Biochemist: The target is the SPOR domain-containing protein from Pseudomonadota, and the binder is a nanobody. Residues are numbered sequentially along each chain.
Target sequence: MNRILLCATLGMAACMGACAQQPSGQSTPLLDNEGRPAANVPAAIPASPAHRTRAGLYITEAQARAHEQTLPGGAISVFAGCCGDRGLDNAMVSAWAQYASLDAPSDMPVLVRGSDLQQAARLADRLTDAGFAPVFLVSVP
Starting nanobody: DVQLQESGGGLVQAGGSLRLSCAASGSIDDFLVMGWWRQAPGKEREFVAPITSSGRIFLADSVKGRFTISIDSAENTLALQMNRLKPEDTAVYYCFAWRDSEYWGQGTQVTVSS

Predicted complex (target, then binder):
């Protein structure tokens, strides 16, 4: 049973609900033609190099939620939280656990959030080094 | 609760081999993922060889071709065979697993002399 993966993903997305879509007349689509986040809208691209990732894929929270709501179990979602020596290590272990629980394809999207964007960017790069692709950084709330 | 105990660390000459073992308290078959991490002096911790319950292995690029991960279900242990060791492999090696949360061993020191 993938309770941890489902609770983390569904809990955050479900609580926010399918918030009113971004007004379509002012923004790029939330998803691309393959149902993945339509990354790298200008507002999502970080100004600071410390917030950039080697994968170079940046999304808004609205784009991340739209993807999660479109495909049940269609993404690995991880959070770069606080706390102590193993915070990012534990988030990576969570990514592998989600990968295993979902029996995920090799191109399963990974959505990286964090309370500190520099730590989230670090986690995204670690996941890229581990062979996950595509890895998206949620850079705008 | 899960307890993990590493063994097999030590000092070895460059080009040599070591075999690390990780004993788990509880069935290793219950883990969704398990494997090895390491931390070299002055460096961030990095993964070495995660393996999933389906048998998929995520070897770090720096160890491909030299390290092999294996499971011994009869002894309920996880092993890391490390061949052609280099000084940059010097680190504390940690066993980890996921069942209902993350579990970590205390680490075992591997030192590779030039």
């Amino acid at each position: 049973m993938n309770r941890i993966l489902l609770c983390a993903t569904l809990g955050m997305a479900a609580c926010m609900g399918a918030c009113a879509q971004q007004p379509s007349g002012q923004s790029t689509p939330l998803l691309d033609n393959e149902g993945r986040p339509a990354a790298n809208v200008p507002a999502a691209i970080p100004a600071s190099p410390a917030h950039r990732t080697r994968a170079g894929l940046y999304i808004t929270e609205a784009q991340a939620r739209a993807h999660e709501q479109t495909l049940p179990g269609g993404a690995i979602s991880v959070f770069a939280g606080c706390c102590g020596d193993r915070g990012l290590d534990n988030a990576m272990v969570s990514a592998w656990a989600q990968y295993a629980s979902l029996d995920a394809p090799s191109d399963m999207p990974v959505l990286v959030r964090g309370s500190d964007l520099q730590q989230a960017a670090r986690l995204a790069d670690r996941l890229t080094d581990a062979g996950f692709a595509p890895v998206f950084l949620v850079s705008v709330p | 609760d899960v307890q993990l105990q590493e063994s097999g660390g030590g000092l070895v000459q460059a080009g040599g081999s070591l075999r690390l073992s990780c004993a788990a308290s509880g069935s290793i078959d219950d883990f969704l993922v398990m494997g090895w991490w390491r931390q070299a002096p002055g460096k961030e911790r990095e993964f070495v060889a995660p393996i999933t319950s389906s048998g998929r292995i995520f070897l770090a690029d720096s160890v491909k071709g030299r390290f092999t991960i294996s499971i011994d279900s009869a002894e309920n242990t996880l092993a890391l065979q490390m061949n052609r060791l280099k000084p940059e492999d010097t680190a504390v090696y940690y066993c980890f697993a996921w069942r209902d949360s993350e579990y970590w061993g205390q680490g075992t020191q591997v030192t590779v002399s030039s």
Every structure and every ranking we discuss is computed from a modelled interface, and none of it has been measured.

Biochemist: The first variant is P50R + T52L, two replacements in CDR2 of the starting design. How does it fare?

Structural biologist: It ranks far lower than the starting design, which remains the reference. In the reference, the binder's Pro50 packs against the target's Trp96, and its Thr52 against the target's Ala100. The variant has no reliably predicted placement, so no new contacts can be read for Arg50 or Leu52. Both new side chains are bulkier than the old ones, and Arg50 also brings a charge to an aromatic neighbour; that may be the problem, but the pair can't be separated here.

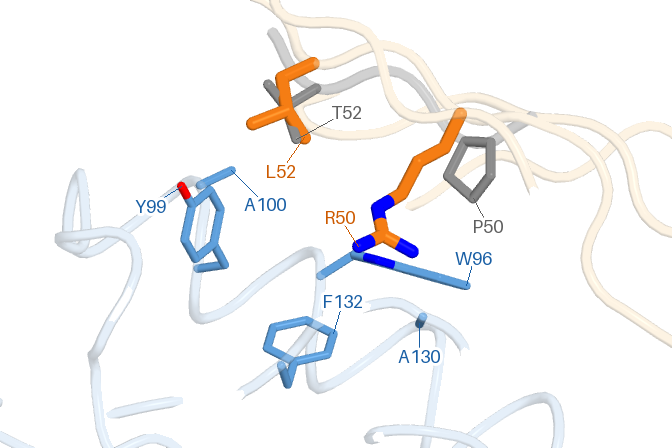
P50R + T52L laid onto the earlier design's pose, with old side chains in gray, new ones in orange and the target's Trp96, Tyr99, Ala100, Ala130 and Phe132 in blue. Throughout, dashed lines are the polar contacts of just the one model drawn; the text goes by what most predictions agree on, which may be fewer bonds.

Biochemist: Next is F96W, in CDR3, which exchanges one aromatic side chain for a larger one.

Structural biologist: The variant underperforms the reference in silico. The binder's Phe96 packs on the target's Val93 and Trp96; the replacement Trp96 keeps only Val93. Other contacts shift too. The binder's Leu32 loses Ala100, Val33 loses Ala97 and Trp37 loses Met92, while Thr52 gains packing on Tyr99 and Arg56 gains a hydrogen bond to the backbone of Gly131. The binder's Asp61 also comes near the target's Asp129, two like charges. The larger ring probably fits less well in the space Phe96 occupies. The reference is unchanged.

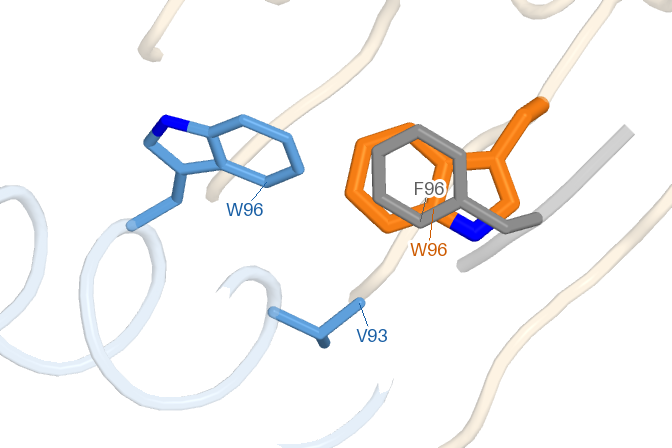
F96W, with the target's Val93 and Trp96.

Biochemist: Then L32P + S53N, one replacement in CDR1 and one in CDR2.

Structural biologist: The modelled interface deteriorates, so the starting design stays the reference. There, the binder's Leu32 packs on the target's Ala100, and Ser53 only grazes that same alanine. In the variant, Pro32 has just a marginal contact with Ala100, and Asn53 has no lasting contact with the target. Lost nonpolar packing at position 32 is a plausible reason, although the two replacements were made together.

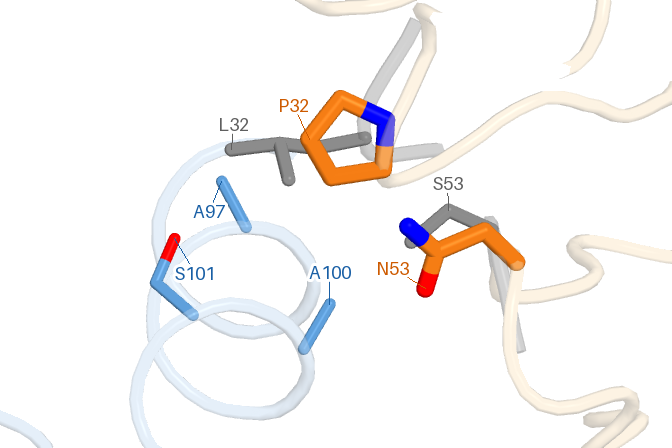
L32P + S53N, with the target's Ala97, Ala100 and Ser101.

Biochemist: What about L32T alone, which puts a smaller, partly polar side chain at that CDR1 position?

Structural biologist: It ranks level with the reference, and it isn't carried forward. Where Leu32 packs on the target's Ala100, Thr32 packs on the neighbouring Ala97. In CDR3, the binder's Trp98 gains packing on Ser94, and Glu102 exchanges its packing on Val93 for a hydrogen bond to Asn90. Threonine still has a methyl group to offer the target's alanines, which may be why so little changes.

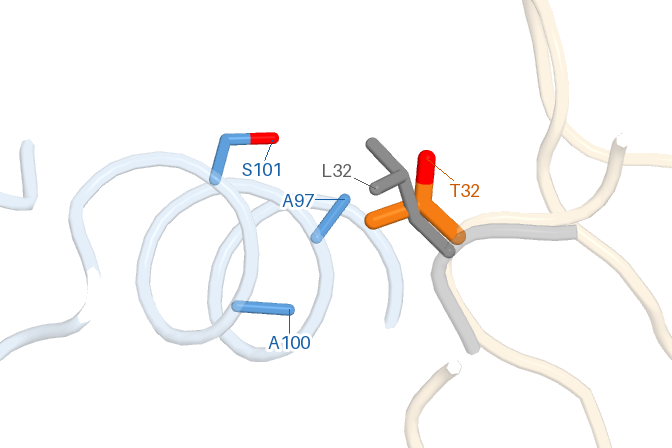
L32T, with the target's Ala97, Ala100 and Ser101.

Biochemist: L32N + P50R combines a polar amide in CDR1 with a charged side chain in CDR2.

Structural biologist: Predicted affinity is far lower, and the reference holds. Leu32 and Pro50 had packed on the target's Ala100 and Trp96 respectively. The model can't settle on a position for this variant, so whatever Asn32 and Arg50 might touch is unknown. Both replacements put strongly polar groups where nonpolar ones had been, a likely cost, but the result doesn't show which matters more.

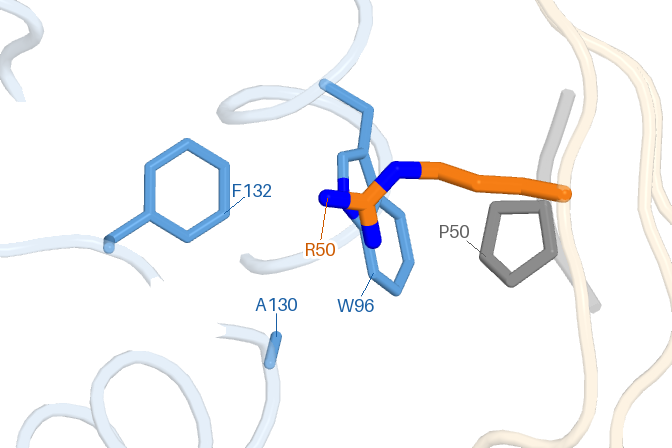
P50R laid onto the earlier design's pose, with the target's Trp96, Ala130 and Phe132.

Biochemist: F58L + D100Y removes an aromatic ring at the end of CDR2 and adds one in CDR3.

Structural biologist: This variant, too, is predicted to diminish binding severely, and the starting design remains the reference. The binder's Phe58 packs on the target's Trp96 and Tyr99, whereas Asp100 has no lasting contact with the target. No dependable complex is predicted for the variant. Leucine is nonpolar but lacks the ring that faced two aromatic target residues, so its loss could contribute; a share for Tyr100 can't be excluded.

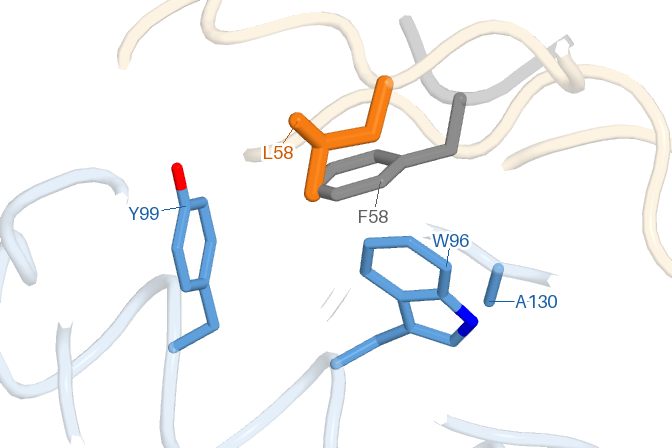
F58L, with the target's Trp96, Tyr99 and Ala130.

Biochemist: R56F + E102F places phenylalanine at two charged positions, one in CDR2 and one in CDR3.

Structural biologist: The modelled interface deteriorates sharply, and the reference is kept. Arg56 packs on the target's Tyr99 and hydrogen-bonds to it; Glu102 packs on Asn90 and Val93. With both replaced, the predicted placement is too uncertain to interpret. Two charged groups have given way to bulky nonpolar ones, which may suit partly polar surroundings poorly, but neither replacement can be blamed individually.

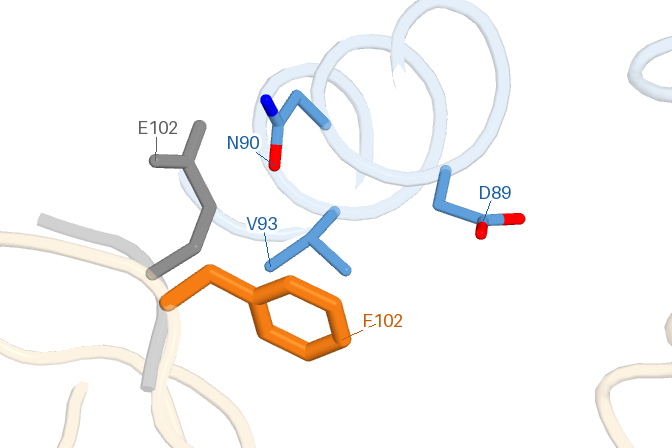
E102F, with the target's Asp89, Asn90 and Val93.

Biochemist: Now R56I + F58W, both in CDR2: a charged side chain becomes nonpolar, and a phenylalanine becomes a tryptophan.

Structural biologist: It outperforms the reference in silico, so both replacements are carried forward and this variant becomes the new reference. Ile56 merely brushes the target's Tyr99, having lost the packing and hydrogen bond of Arg56. Trp58 packs on Trp96 and Tyr99, as Phe58 did. Elsewhere, Leu32 loses its packing on Ala100 and Phe47 its packing on Met92. The listed contacts therefore don't account for the gain. Tryptophan's larger aromatic surface is a reasonable guess, but the pair was tested only together.

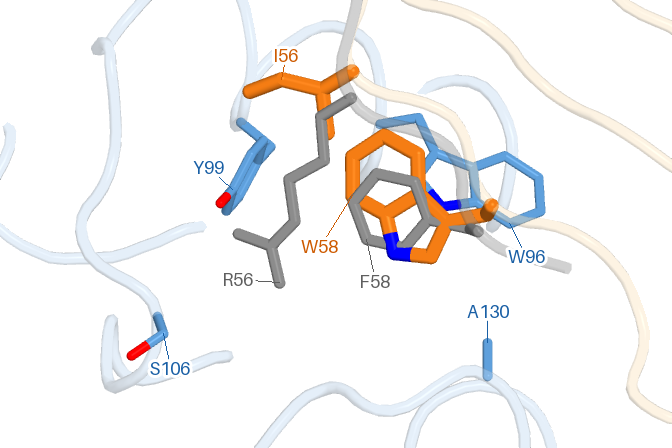
R56I + F58W, with the target's Trp96, Tyr99, Ser106 and Ala130.

Biochemist: Against that new reference, L32F + F96L enlarges the CDR1 side chain and shrinks the CDR3 one.

Structural biologist: It ranks far lower, and the reference carrying Ile56 and Trp58 stays. In that reference, Leu32 lies only at the edge of the target's Ala97, Ala100 and Ser101, while Phe96 packs on Val93. The variant yields no trustworthy pose, so its own contacts are unknown. Both side chains remain nonpolar, which makes altered size a likelier reason than altered polarity, with the two changes inseparable.

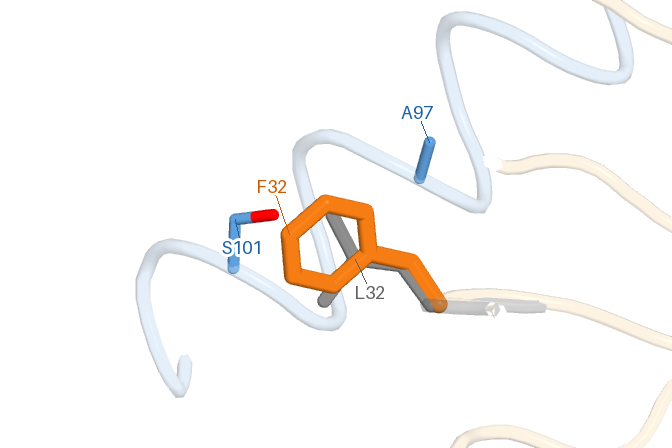
L32F, with the target's Ala97 and Ser101.

Biochemist: I56S returns to CDR2 and replaces the isoleucine with a small polar side chain.

Structural biologist: Predicted affinity is higher, so Ser56 is carried forward alongside Trp58 in a new reference. Ser56 touches the target's Tyr99 as lightly as Ile56 did. The visible difference is in CDR1, where the binder's Leu32 now packs on Ala97, Ala100 and Ser101. A small polar side chain may simply suit a position with so little contact; the contacts don't show how it would influence Leu32.

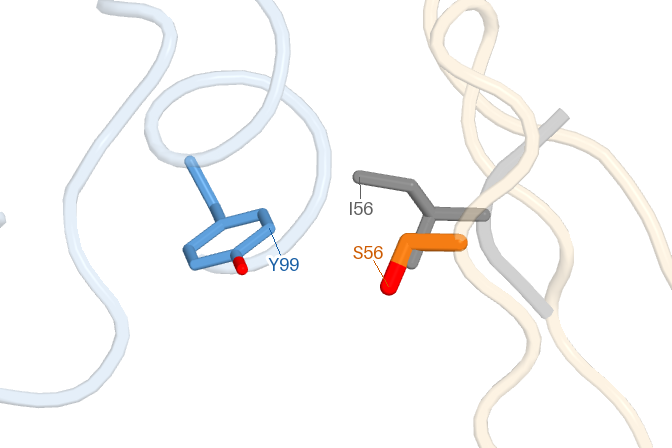
I56S, with the target's Tyr99.

Biochemist: T52N + E102T alters one polar residue in CDR2 and removes a negative charge from CDR3.

Structural biologist: The variant falls far below the reference, which is retained. Asn52 still packs on the target's Ala100, as Thr52 did. Thr102 keeps the packing on Val93 but loses Asn90. Farther away, Trp37 loses Asp89 and Met92, and Glu44 loses its salt bridge with the target's Arg122; the binder's Phe47 gains packing on Val93. The lost charge pairing probably hurts, though it can't be assigned to either replacement.

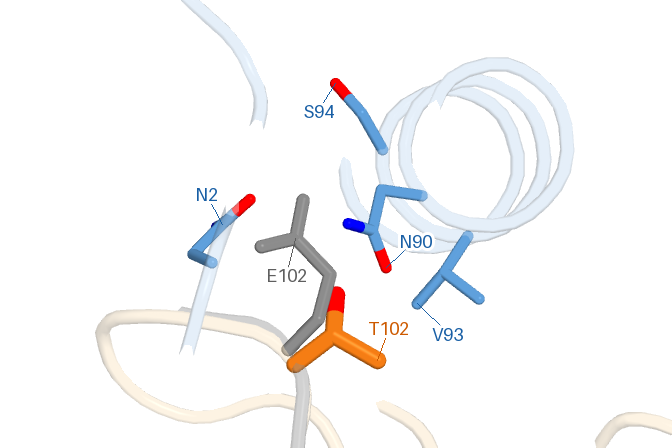
E102T, with the target's Asn2, Asn90, Val93 and Ser94.

Biochemist: E102D keeps the negative charge in CDR3 but shortens the side chain.

Structural biologist: It ranks lower, and the reference doesn't change. Glu102 packs on the target's Asn90 and Val93; Asp102 makes only slight contact with Asn90. The binder's Leu32 also loses Ala97, Trp98 loses Ser94, and the side chain of Arg45 loses its hydrogen bond to the backbone of Asp85. Since the charge is preserved, the shorter reach is the likely fault.

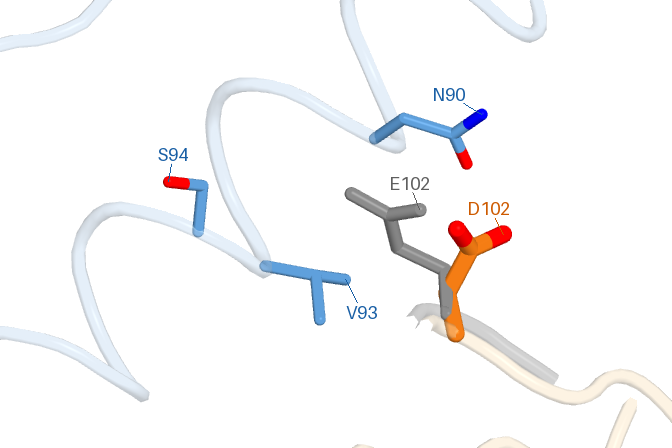
E102D, with the target's Asn90, Val93 and Ser94.

Biochemist: W98F trades a large aromatic side chain in CDR3 for a smaller one.

Structural biologist: The ranking is essentially unmoved, and the replacement isn't adopted. The binder's Trp98 packs on the target's Val93, Ser94 and Ala97; Phe98 retains Val93 and Ala97 and gives up Ser94. An aromatic, nonpolar side chain is preserved, which probably explains why the smaller ring is tolerated.

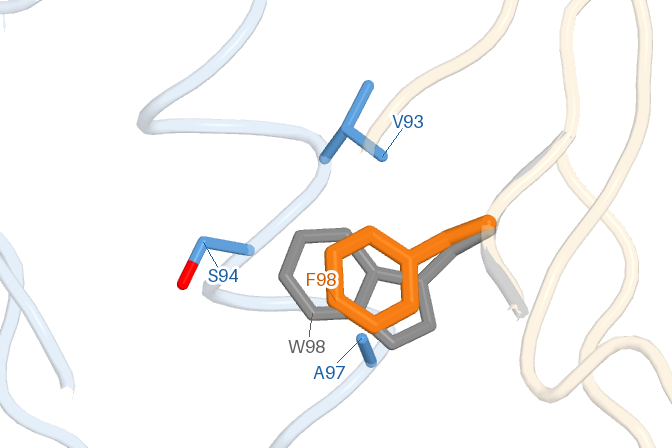
W98F, with the target's Val93, Ser94 and Ala97.

Biochemist: P50R + W58D introduces opposite charges at the two ends of CDR2.

Structural biologist: The variant is predicted to diminish binding heavily, leaving the reference in place. It also adopts a different pose. Arg50 packs on the target's Trp96 and Tyr99 and hydrogen-bonds to Tyr99 and to the backbone of Ala130. Trp58, however, had packed on Trp96, Tyr99, Ala130, Gly131 and Phe132, and Asp58 packs only on Ser106. A small charged side chain can't replace that aromatic surface, a likely cost that Arg50's new contacts don't offset.

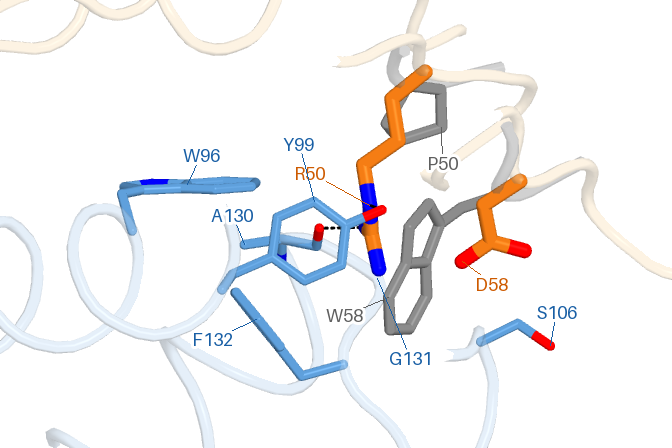
P50R + W58D, with the old binder laid onto the new pose and the target's Trp96, Tyr99, Ser106, Ala130, Gly131 and Phe132.

Biochemist: V33I + P50L makes two nonpolar side chains bulkier, one in CDR1 and one in CDR2.

Structural biologist: It underperforms by a wide margin, so the reference stands. Locally little seems to change: Ile33 still packs on the target's Trp96 and Ala97, and Leu50 on Trp96. Around them, Leu32 loses Ala97 and Ala100, Trp37 loses Asp89, and Thr52 gains Tyr99. The binder's Glu44 now packs on the target's Asp85, bringing two negative charges together. The added bulk may have disturbed the fit, with no way to divide the effect between the two.

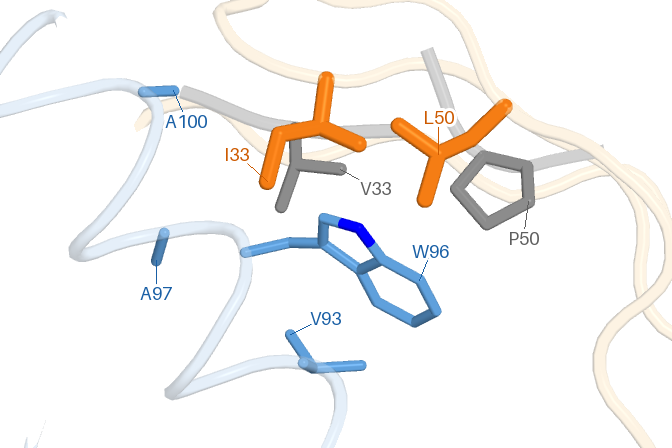
V33I + P50L, with the target's Val93, Trp96, Ala97 and Ala100.

Biochemist: Which design is best overall, then?

Structural biologist: The one carrying R56S + F58W relative to the start, which ranks higher than the starting design and has a confidently predicted interface.
Final nanobody: DVQLQESGGGLVQAGGSLRLSCAASGSIDDFLVMGWWRQAPGKEREFVAPITSSGSIWLADSVKGRFTISIDSAENTLALQMNRLKPEDTAVYYCFAWRDSEYWGQGTQVTVSS

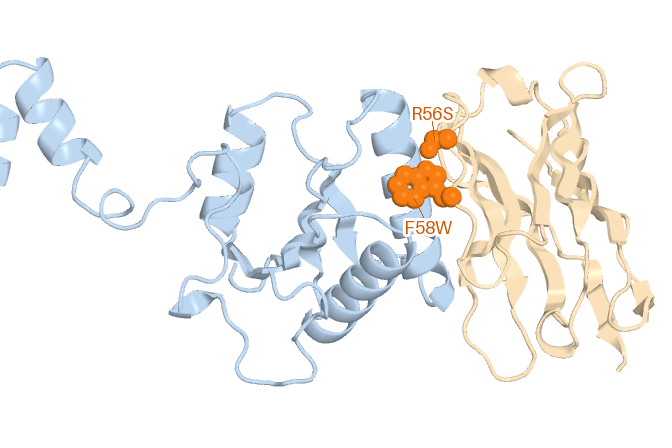
The whole final complex, with the target in pale blue, the binder in pale orange and the side chains that differ from the start as orange spheres.

Biochemist: What does this target want from a binder?

Structural biologist: The predictions favor a largely nonpolar, aromatic surface with charges at selected places. At the centre is the target's Trp96, met by the binder's Val33, Phe47, Pro50 and Trp58. Position 58 appears to want a large aromatic side chain: tryptophan is in the best design, while the variants with leucine or aspartate rank far lower, each alongside a second replacement. Position 50 is best left as proline, since every variant with arginine or leucine there does badly, though always in combination.

In CDR3, Phe96 looks closely matched to its site: tryptophan alone ranks lower, and leucine fails in a pair. Position 98 needs an aromatic side chain but accepts phenylalanine as well as tryptophan. Position 102 favors glutamate, as even aspartate loses ground.

In CDR1, position 32 suits a modest side chain that can pack on the target's alanines. Leucine and threonine rank alike, while proline, asparagine and phenylalanine appear only in weaker paired variants. Position 56 makes little contact in the best design, and serine is favored over isoleucine there.

The framework contributes charge pairing: Arg45 with the target's Asp85 and Asp89, and Glu44 with Arg122. Trp37 and Trp104 add packing, and Trp104 a hydrogen bond to Asn90. None of these four was varied, so their importance is inferred from contacts alone. What the predictions advise against is extra bulk or charge at position 50, loss of the aromatic ring at 58, a shortened acid at 102, and shifts that bring Glu44 close to the target's Asp85.